How does a small protein grip a surface where greasy side chains lie among charges and exposed backbone? It has to cover the nonpolar patches while giving partners to the polar groups it takes out of water. Our target is an alkyl hydroperoxide reductase subunit C/thiol-specific antioxidant domain-containing protein from Planctomycetota.

Here is the target: MIFARNIDSSLTSLVKKIDAATKANSSAKMGSFVVFLASDDDAKKMEVSLPEYAKKENIKSVVLAIDNVAGPQAYNIAKDAEVTVVLYNKRTVKANYAFRKGELNEKAVEAIVKDIPKILEKDEKK

And here is our starting minibinder, 69 residues long: QPLLSLEADFRIFLRQMATAVALIEGPSREEMERRFSSFSTFEEVERFARSQSDEALEAYRLMYNAFFN

Structure prediction before any mutation:
Amino acid sequence: MIFARNIDSSLTSLVKKIDAATKANSSAKMGSFVVFLASDDDAKKMEVSLPEYAKKENIKSVVLAIDNVAGPQAYNIAKDAEVTVVLYNKRTVKANYAFRKGELNEKAVEAIVKDIPKILEKDEKK
Amino acid sequence: QPLLSLEADFRIFLRQMATAVALIEGPSREEMERRFSSFSTFEEVERFARSQSDEALEAYRLMYNAFFN
């Protein structure tokens, strides 16, 4: 799951790589979504712009959603975190990343993508 | 370690899933949030998403897998 405050090229790069990984790992029941953290006024704009963004960027396997600027209260998302990434398996955090404005870059995107296998490991049914 | 109890996570899932369906189907976020607030089981959410579209049903599956699988 991803929490983001703004769209930029680094977030788009991350989302497109997560989209491809989600599609490639559907047999492992991988899922992914981005929650945009927005004020009520910004959320009204996003209701129009996010469907257009998904079509333009060909995002099909990452679900887009909206929440308030704090996100879920119990998640304690840092106010200065422009992007927060949580890799989750069986409701257990496997990796957690937080990026201030300007900190998400291609090296960080690659590091997150490299950690995806941590959430794909599942016990076989016997 | 789980982030929260299953019931608390389900309530967060409902709120966020409602906004995802609103983005796909076009009704206002507020209307979808009211609709989803009445659901108490995953089966109710899945049934509603299926009734809307194949896209909404796929969104349910992707978000459920990210949250709970």

Every structure and binding outcome here comes from a model's predictions, with nothing measured in the laboratory.

The binder meets the target with its opening loop and helices 1, 2 and 4. Each design mutates the best so far, which we call the parent sequence.

We begin with Q16Y+F67M. Binder Q16, on helix 1, touches target V35 and hydrogen-bonds to D67; binder F67, on helix 4, rests against target M1 and F33. The pair is expected to enhance affinity and becomes the parent sequence. Tyrosine keeps glutamine's contacts and adds target F3, F33 and P72, while methionine retains only F33. The ring plausibly covers nonpolar surface while its hydroxyl satisfies the aspartate, though we cannot separate the two mutations.

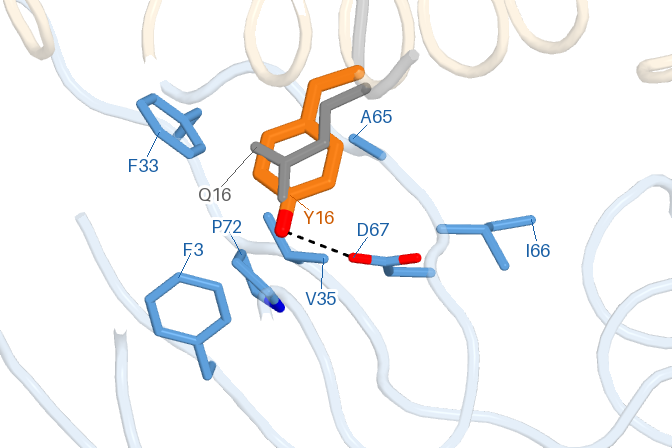
Q16Y is shown with the old side chain gray, the new one orange, and target residues including F3, F33, V35 and D67 blue. Throughout, dashed lines are the polar contacts of just the one model drawn; the text goes by what most predictions agree on, which may be fewer bonds.

Next is A8E, at a helix 1 alanine with no lasting target contact. Predicted affinity hardly moves, so the parent sequence stays. The glutamate finds no partner either.

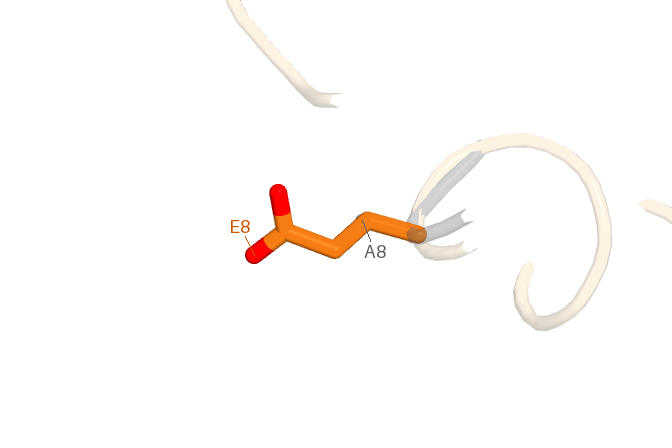
A8E is shown with no target residue near enough to draw.

Now consider L3I+L23N. In the binder's loop, L3 sits against target Y75, Y88 and V93; on helix 1, L23 meets target E47, L50, P51, L64 and I66. This design is expected to reduce affinity. Isoleucine only grazes target A74, and asparagine scarcely engages the old partners of L23. Altered branching and added polarity probably loosen these hydrophobic contacts.

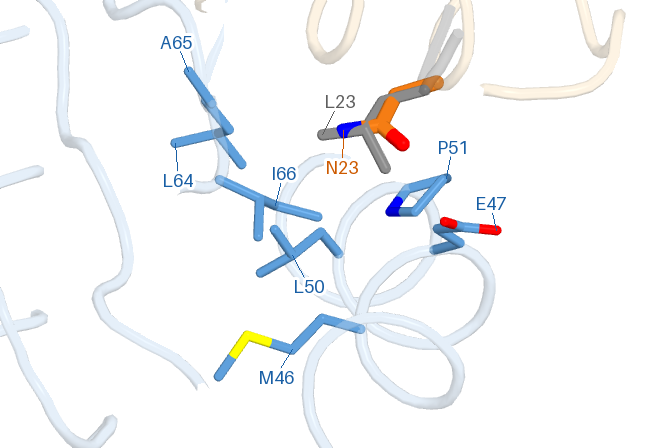
L23N appears beside target E47, L50, P51, L64 and I66.

P2D+L62F changes a loop proline that brushes target R91 and a helix 4 leucine lying on target S61 and V63. We expect a large reduction in affinity. Aspartate makes no salt bridge to R91, and phenylalanine leaves V63 for target T22 and G31, keeping S61. The ring may fit poorly, though losing proline's rigidity could also matter.

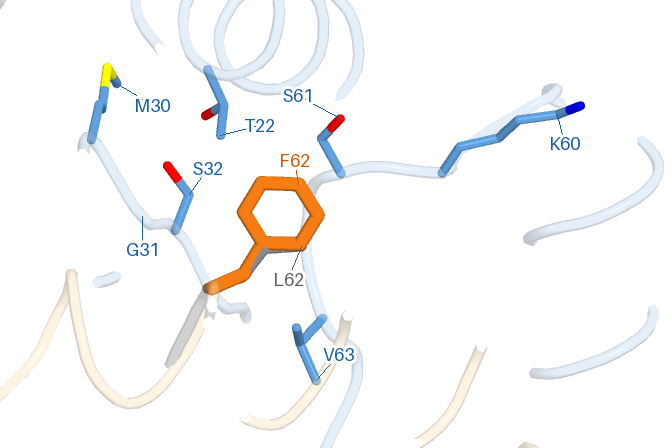
L62F appears with target T22, G31, S61 and V63.

In R15E+N65T, binder R15 starts in a salt bridge with target D67, while binder N65 touches target K29 and hydrogen-bonds to its backbone. Affinity is expected to fall sharply. Glutamate now puts negative charge beside D67, and threonine touches target K29, M30 and G31 without the hydrogen bond. Repulsion and the missing bond may both contribute.

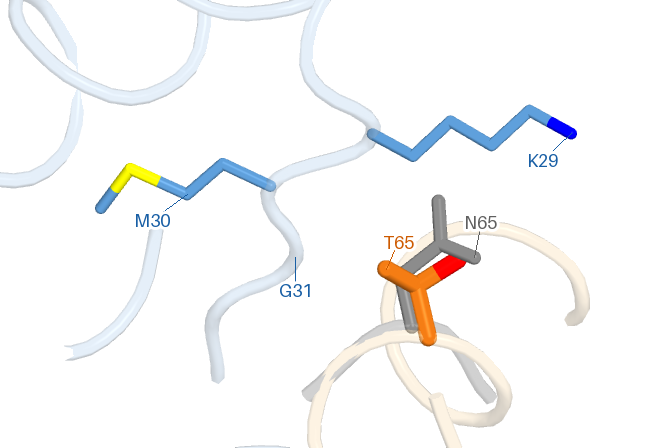
N65T is drawn with target K29, M30 and G31.

What about E30K, at a helix 2 glutamate that has no steady partner on the target? It is expected to leave affinity much the same and is not kept. Both the lysine and binder R29 gain salt bridges to target D40, but water may compete too well for these charges to yield a benefit.

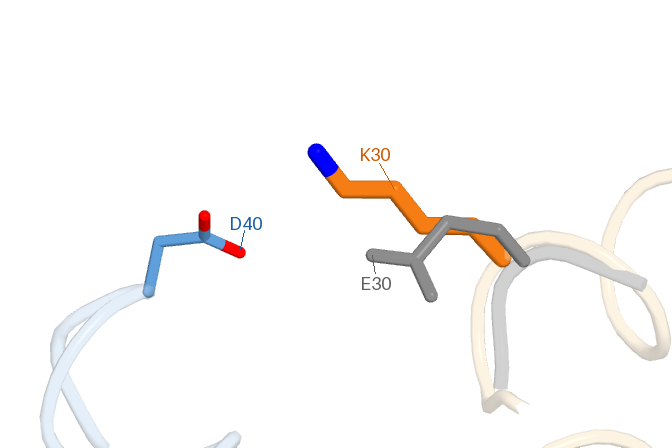
E30K is drawn with target D40.

A20Q+L62F pairs a helix 1 alanine, just grazing target V63 and L64, with the leucine on target S61 and V63. The combination is expected to reduce affinity greatly. Glutamine touches V63 and hydrogen-bonds to the L64 backbone, and phenylalanine keeps leucine's partners. However, binder Y16 loses target F3 and P72 while gaining A65, and binder L23 loses target I66. Extra bulk may be displacing helix 1.

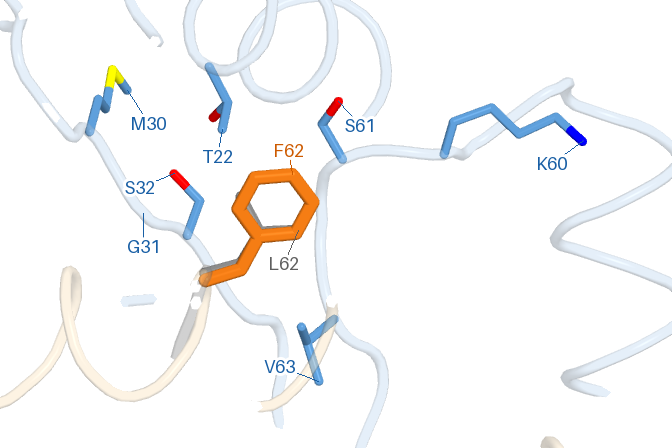
L62F is shown near target S61, V63 and their neighbours.

L4G removes a loop side chain touching target A74 and Y75, at a position whose backbone hydrogen-bonds to target R91. We expect enhanced affinity, and carry this mutation forward. The R91 bond survives, and binder L3 and R29 gain backbone hydrogen bonds to target Y88 and E47, respectively. Glycine's flexibility perhaps lets the loop settle more comfortably.

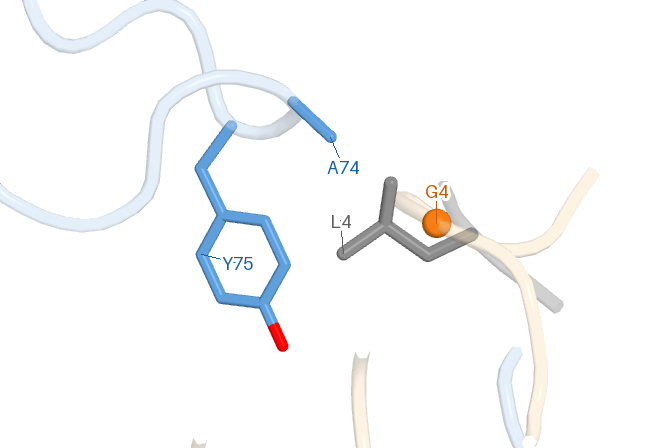
L4G appears beside target A74 and Y75.

Back on helix 4, L62T+M63Y replaces the leucine on target S61 and V63 and the methionine on target F33 and V63. A steep loss of affinity is predicted. Threonine touches target G31 and V63, and tyrosine keeps methionine's partners. Farther away, binder L3 and D9 lose hydrogen bonds to target Y88 and Y75, suggesting that the new shapes disturb how the binder sits.

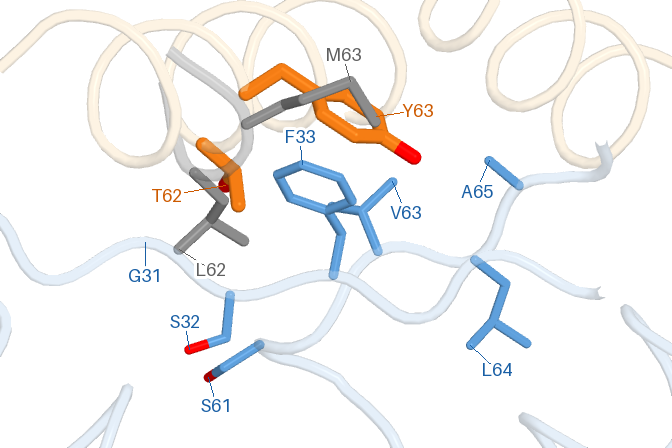
L62T+M63Y is drawn with target G31, F33, S61 and V63.

E30K returns on the parent sequence containing G4, where the glutamate still lacks a stable contact. Expected affinity is essentially unchanged, and E30 stays. Lysine again pairs with target D40, so a new salt bridge need not improve a design.

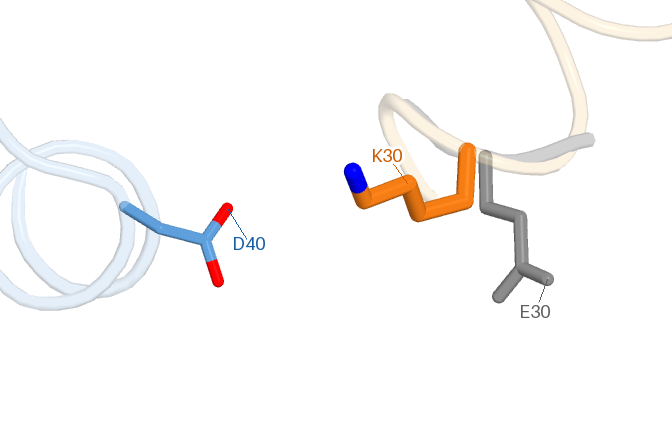
E30K appears next to target D40.

E25N alters a helix 1 glutamate with no persistent hold on the target. We expect no appreciable effect on affinity and keep the parent sequence. Asparagine is equally unengaged, which probably explains the result.

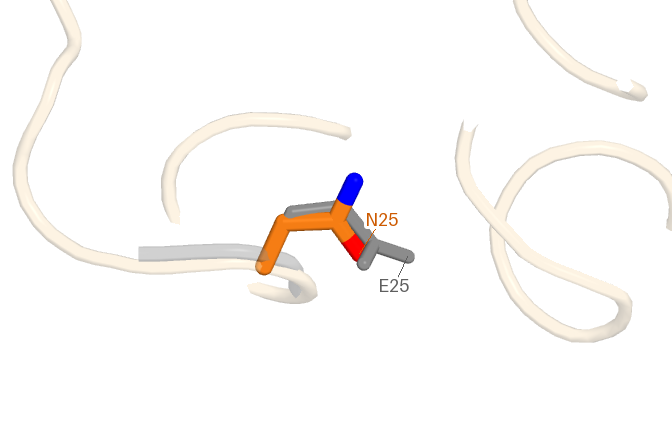
E25N is shown without target residues, as none lies close enough.

With M63R, we replace just the methionine lying against target F33 and V63. This is expected to reduce affinity severely. The model gives no reliable bound arrangement, so we have no new contacts to read. A likely cause is the cost of burying charge against nonpolar side chains.

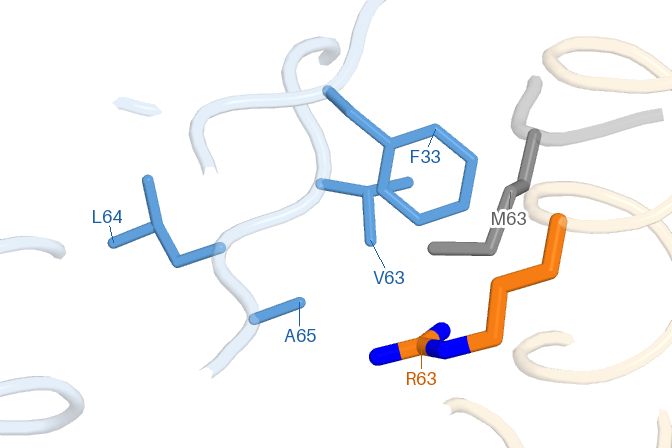
M63R is drawn with target F33, V63, L64 and A65.

E33L+A66T changes a helix 2 glutamate without regular target contact and a helix 4 alanine touching target G31 and F33. Together they are expected to enhance affinity, and both enter the parent sequence. Leucine stays uninvolved, while threonine adds target M1 and S32 and hydrogen-bonds to the backbone of G31 and S32. That makes threonine the likelier contributor, although it is never tested alone.

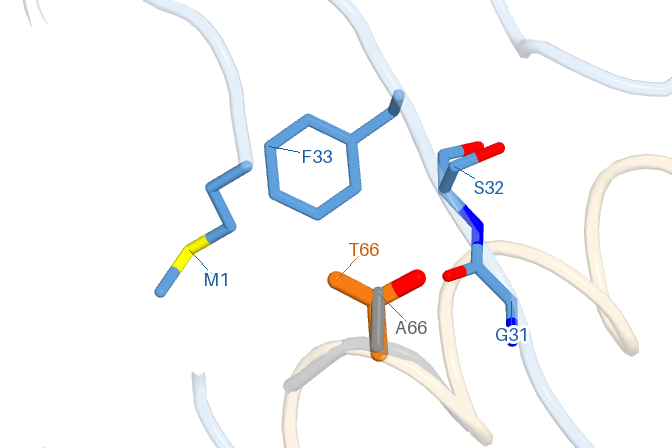
A66T appears with target M1, G31, S32 and F33.

Take S5L+T19S. The backbone of binder S5 hydrogen-bonds to target R91; binder T19, on helix 1, touches target I66 and bonds to its backbone. Predicted affinity drops substantially. Serine preserves the I66 interactions, but binder positions 3, 4 and 5 lose their backbone hydrogen bonds to the target. The damage therefore seems to lie in the loop, though either mutation could contribute.

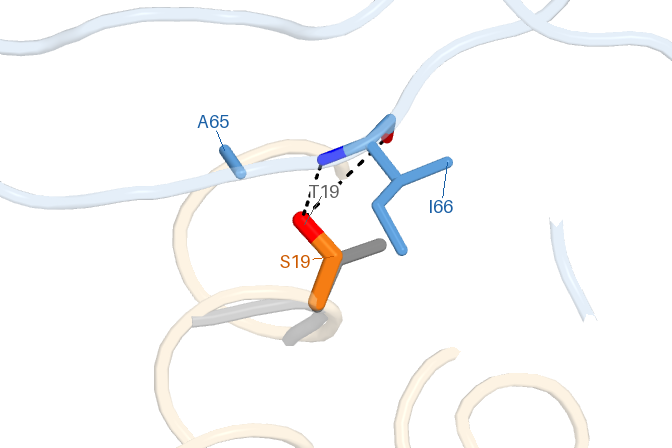
T19S is shown beside target A65 and I66.

L3P replaces the leucine that nestles against target Y75, Y88 and V93 and bonds through its backbone to Y88. The mutation is expected to reduce affinity. Proline touches only Y88, the hydrogen bond disappears, and binder I12 loses target Y75. Proline lacks both leucine's reach and a backbone NH, and either could matter.

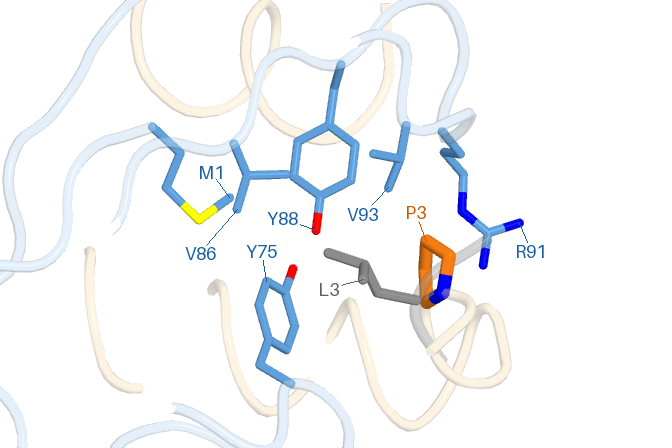
L3P is drawn among target residues including Y75, Y88 and V93.

In Y16W+T66S, binder Y16 starts against target F3, F33, V35, A65 and D67, and binder T66 against target M1, G31, S32 and F33. Affinity is expected to hold roughly level, so the parent sequence stands. Tryptophan keeps the D67 hydrogen bond and trades A65 for target P72 and Y75. Serine touches only G31 and F33 and loses threonine's hydrogen bonds. A gain and a loss may cancel, or both mutations may matter little.

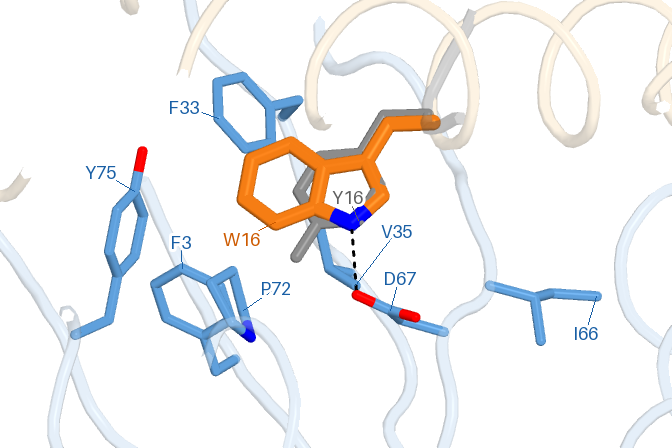
Y16W appears with target F3, F33, V35, D67, P72 and Y75.

Our best design thus carries L4G+Q16Y+E33L+A66T+F67M. Its interface is confidently modelled, and its predicted affinity is far above that of the start.

Here is its sequence: QPLGSLEADFRIFLRYMATAVALIEGPSREEMLRRFSSFSTFEEVERFARSQSDEALEAYRLMYNTMFN

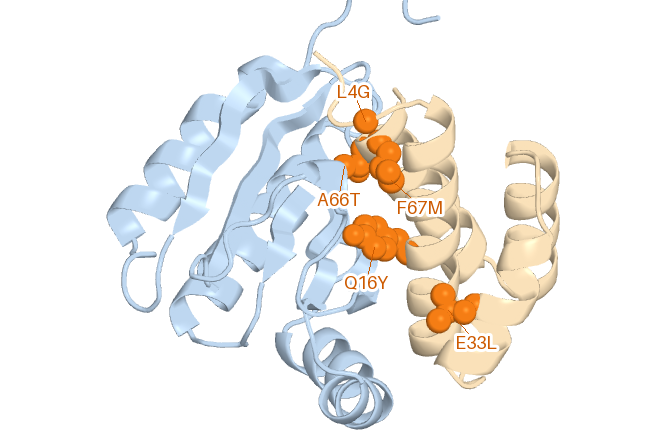
The final complex shows the target pale blue and the binder pale orange, with side chains that differ from the start as orange spheres.

So what does this target want? In the binder's opening loop, the predictions favor leucine at position 3 against the target's tyrosines, glycine at 4, and a backbone able to bond to target Y88 and R91. Along helix 1, they favor a hydrogen-bonding aromatic at 16, a positive charge at 15 beside target D67, and leucine at 23 against the patch around target L50 and I66. On helix 4, they favor leucine at 62 and methionine at 63 over target V63, threonine at 66 to meet the target backbone, and methionine at 67 beside target F33. Many of these preferences rest on paired mutations and remain inferences.

The predictions argue against proline at 3 and arginine at 63 and, less directly, against an acid at 15, a polar residue at 23, or extra bulk at 5, 20, 62 and 63. Changing peripheral charges alone offers little.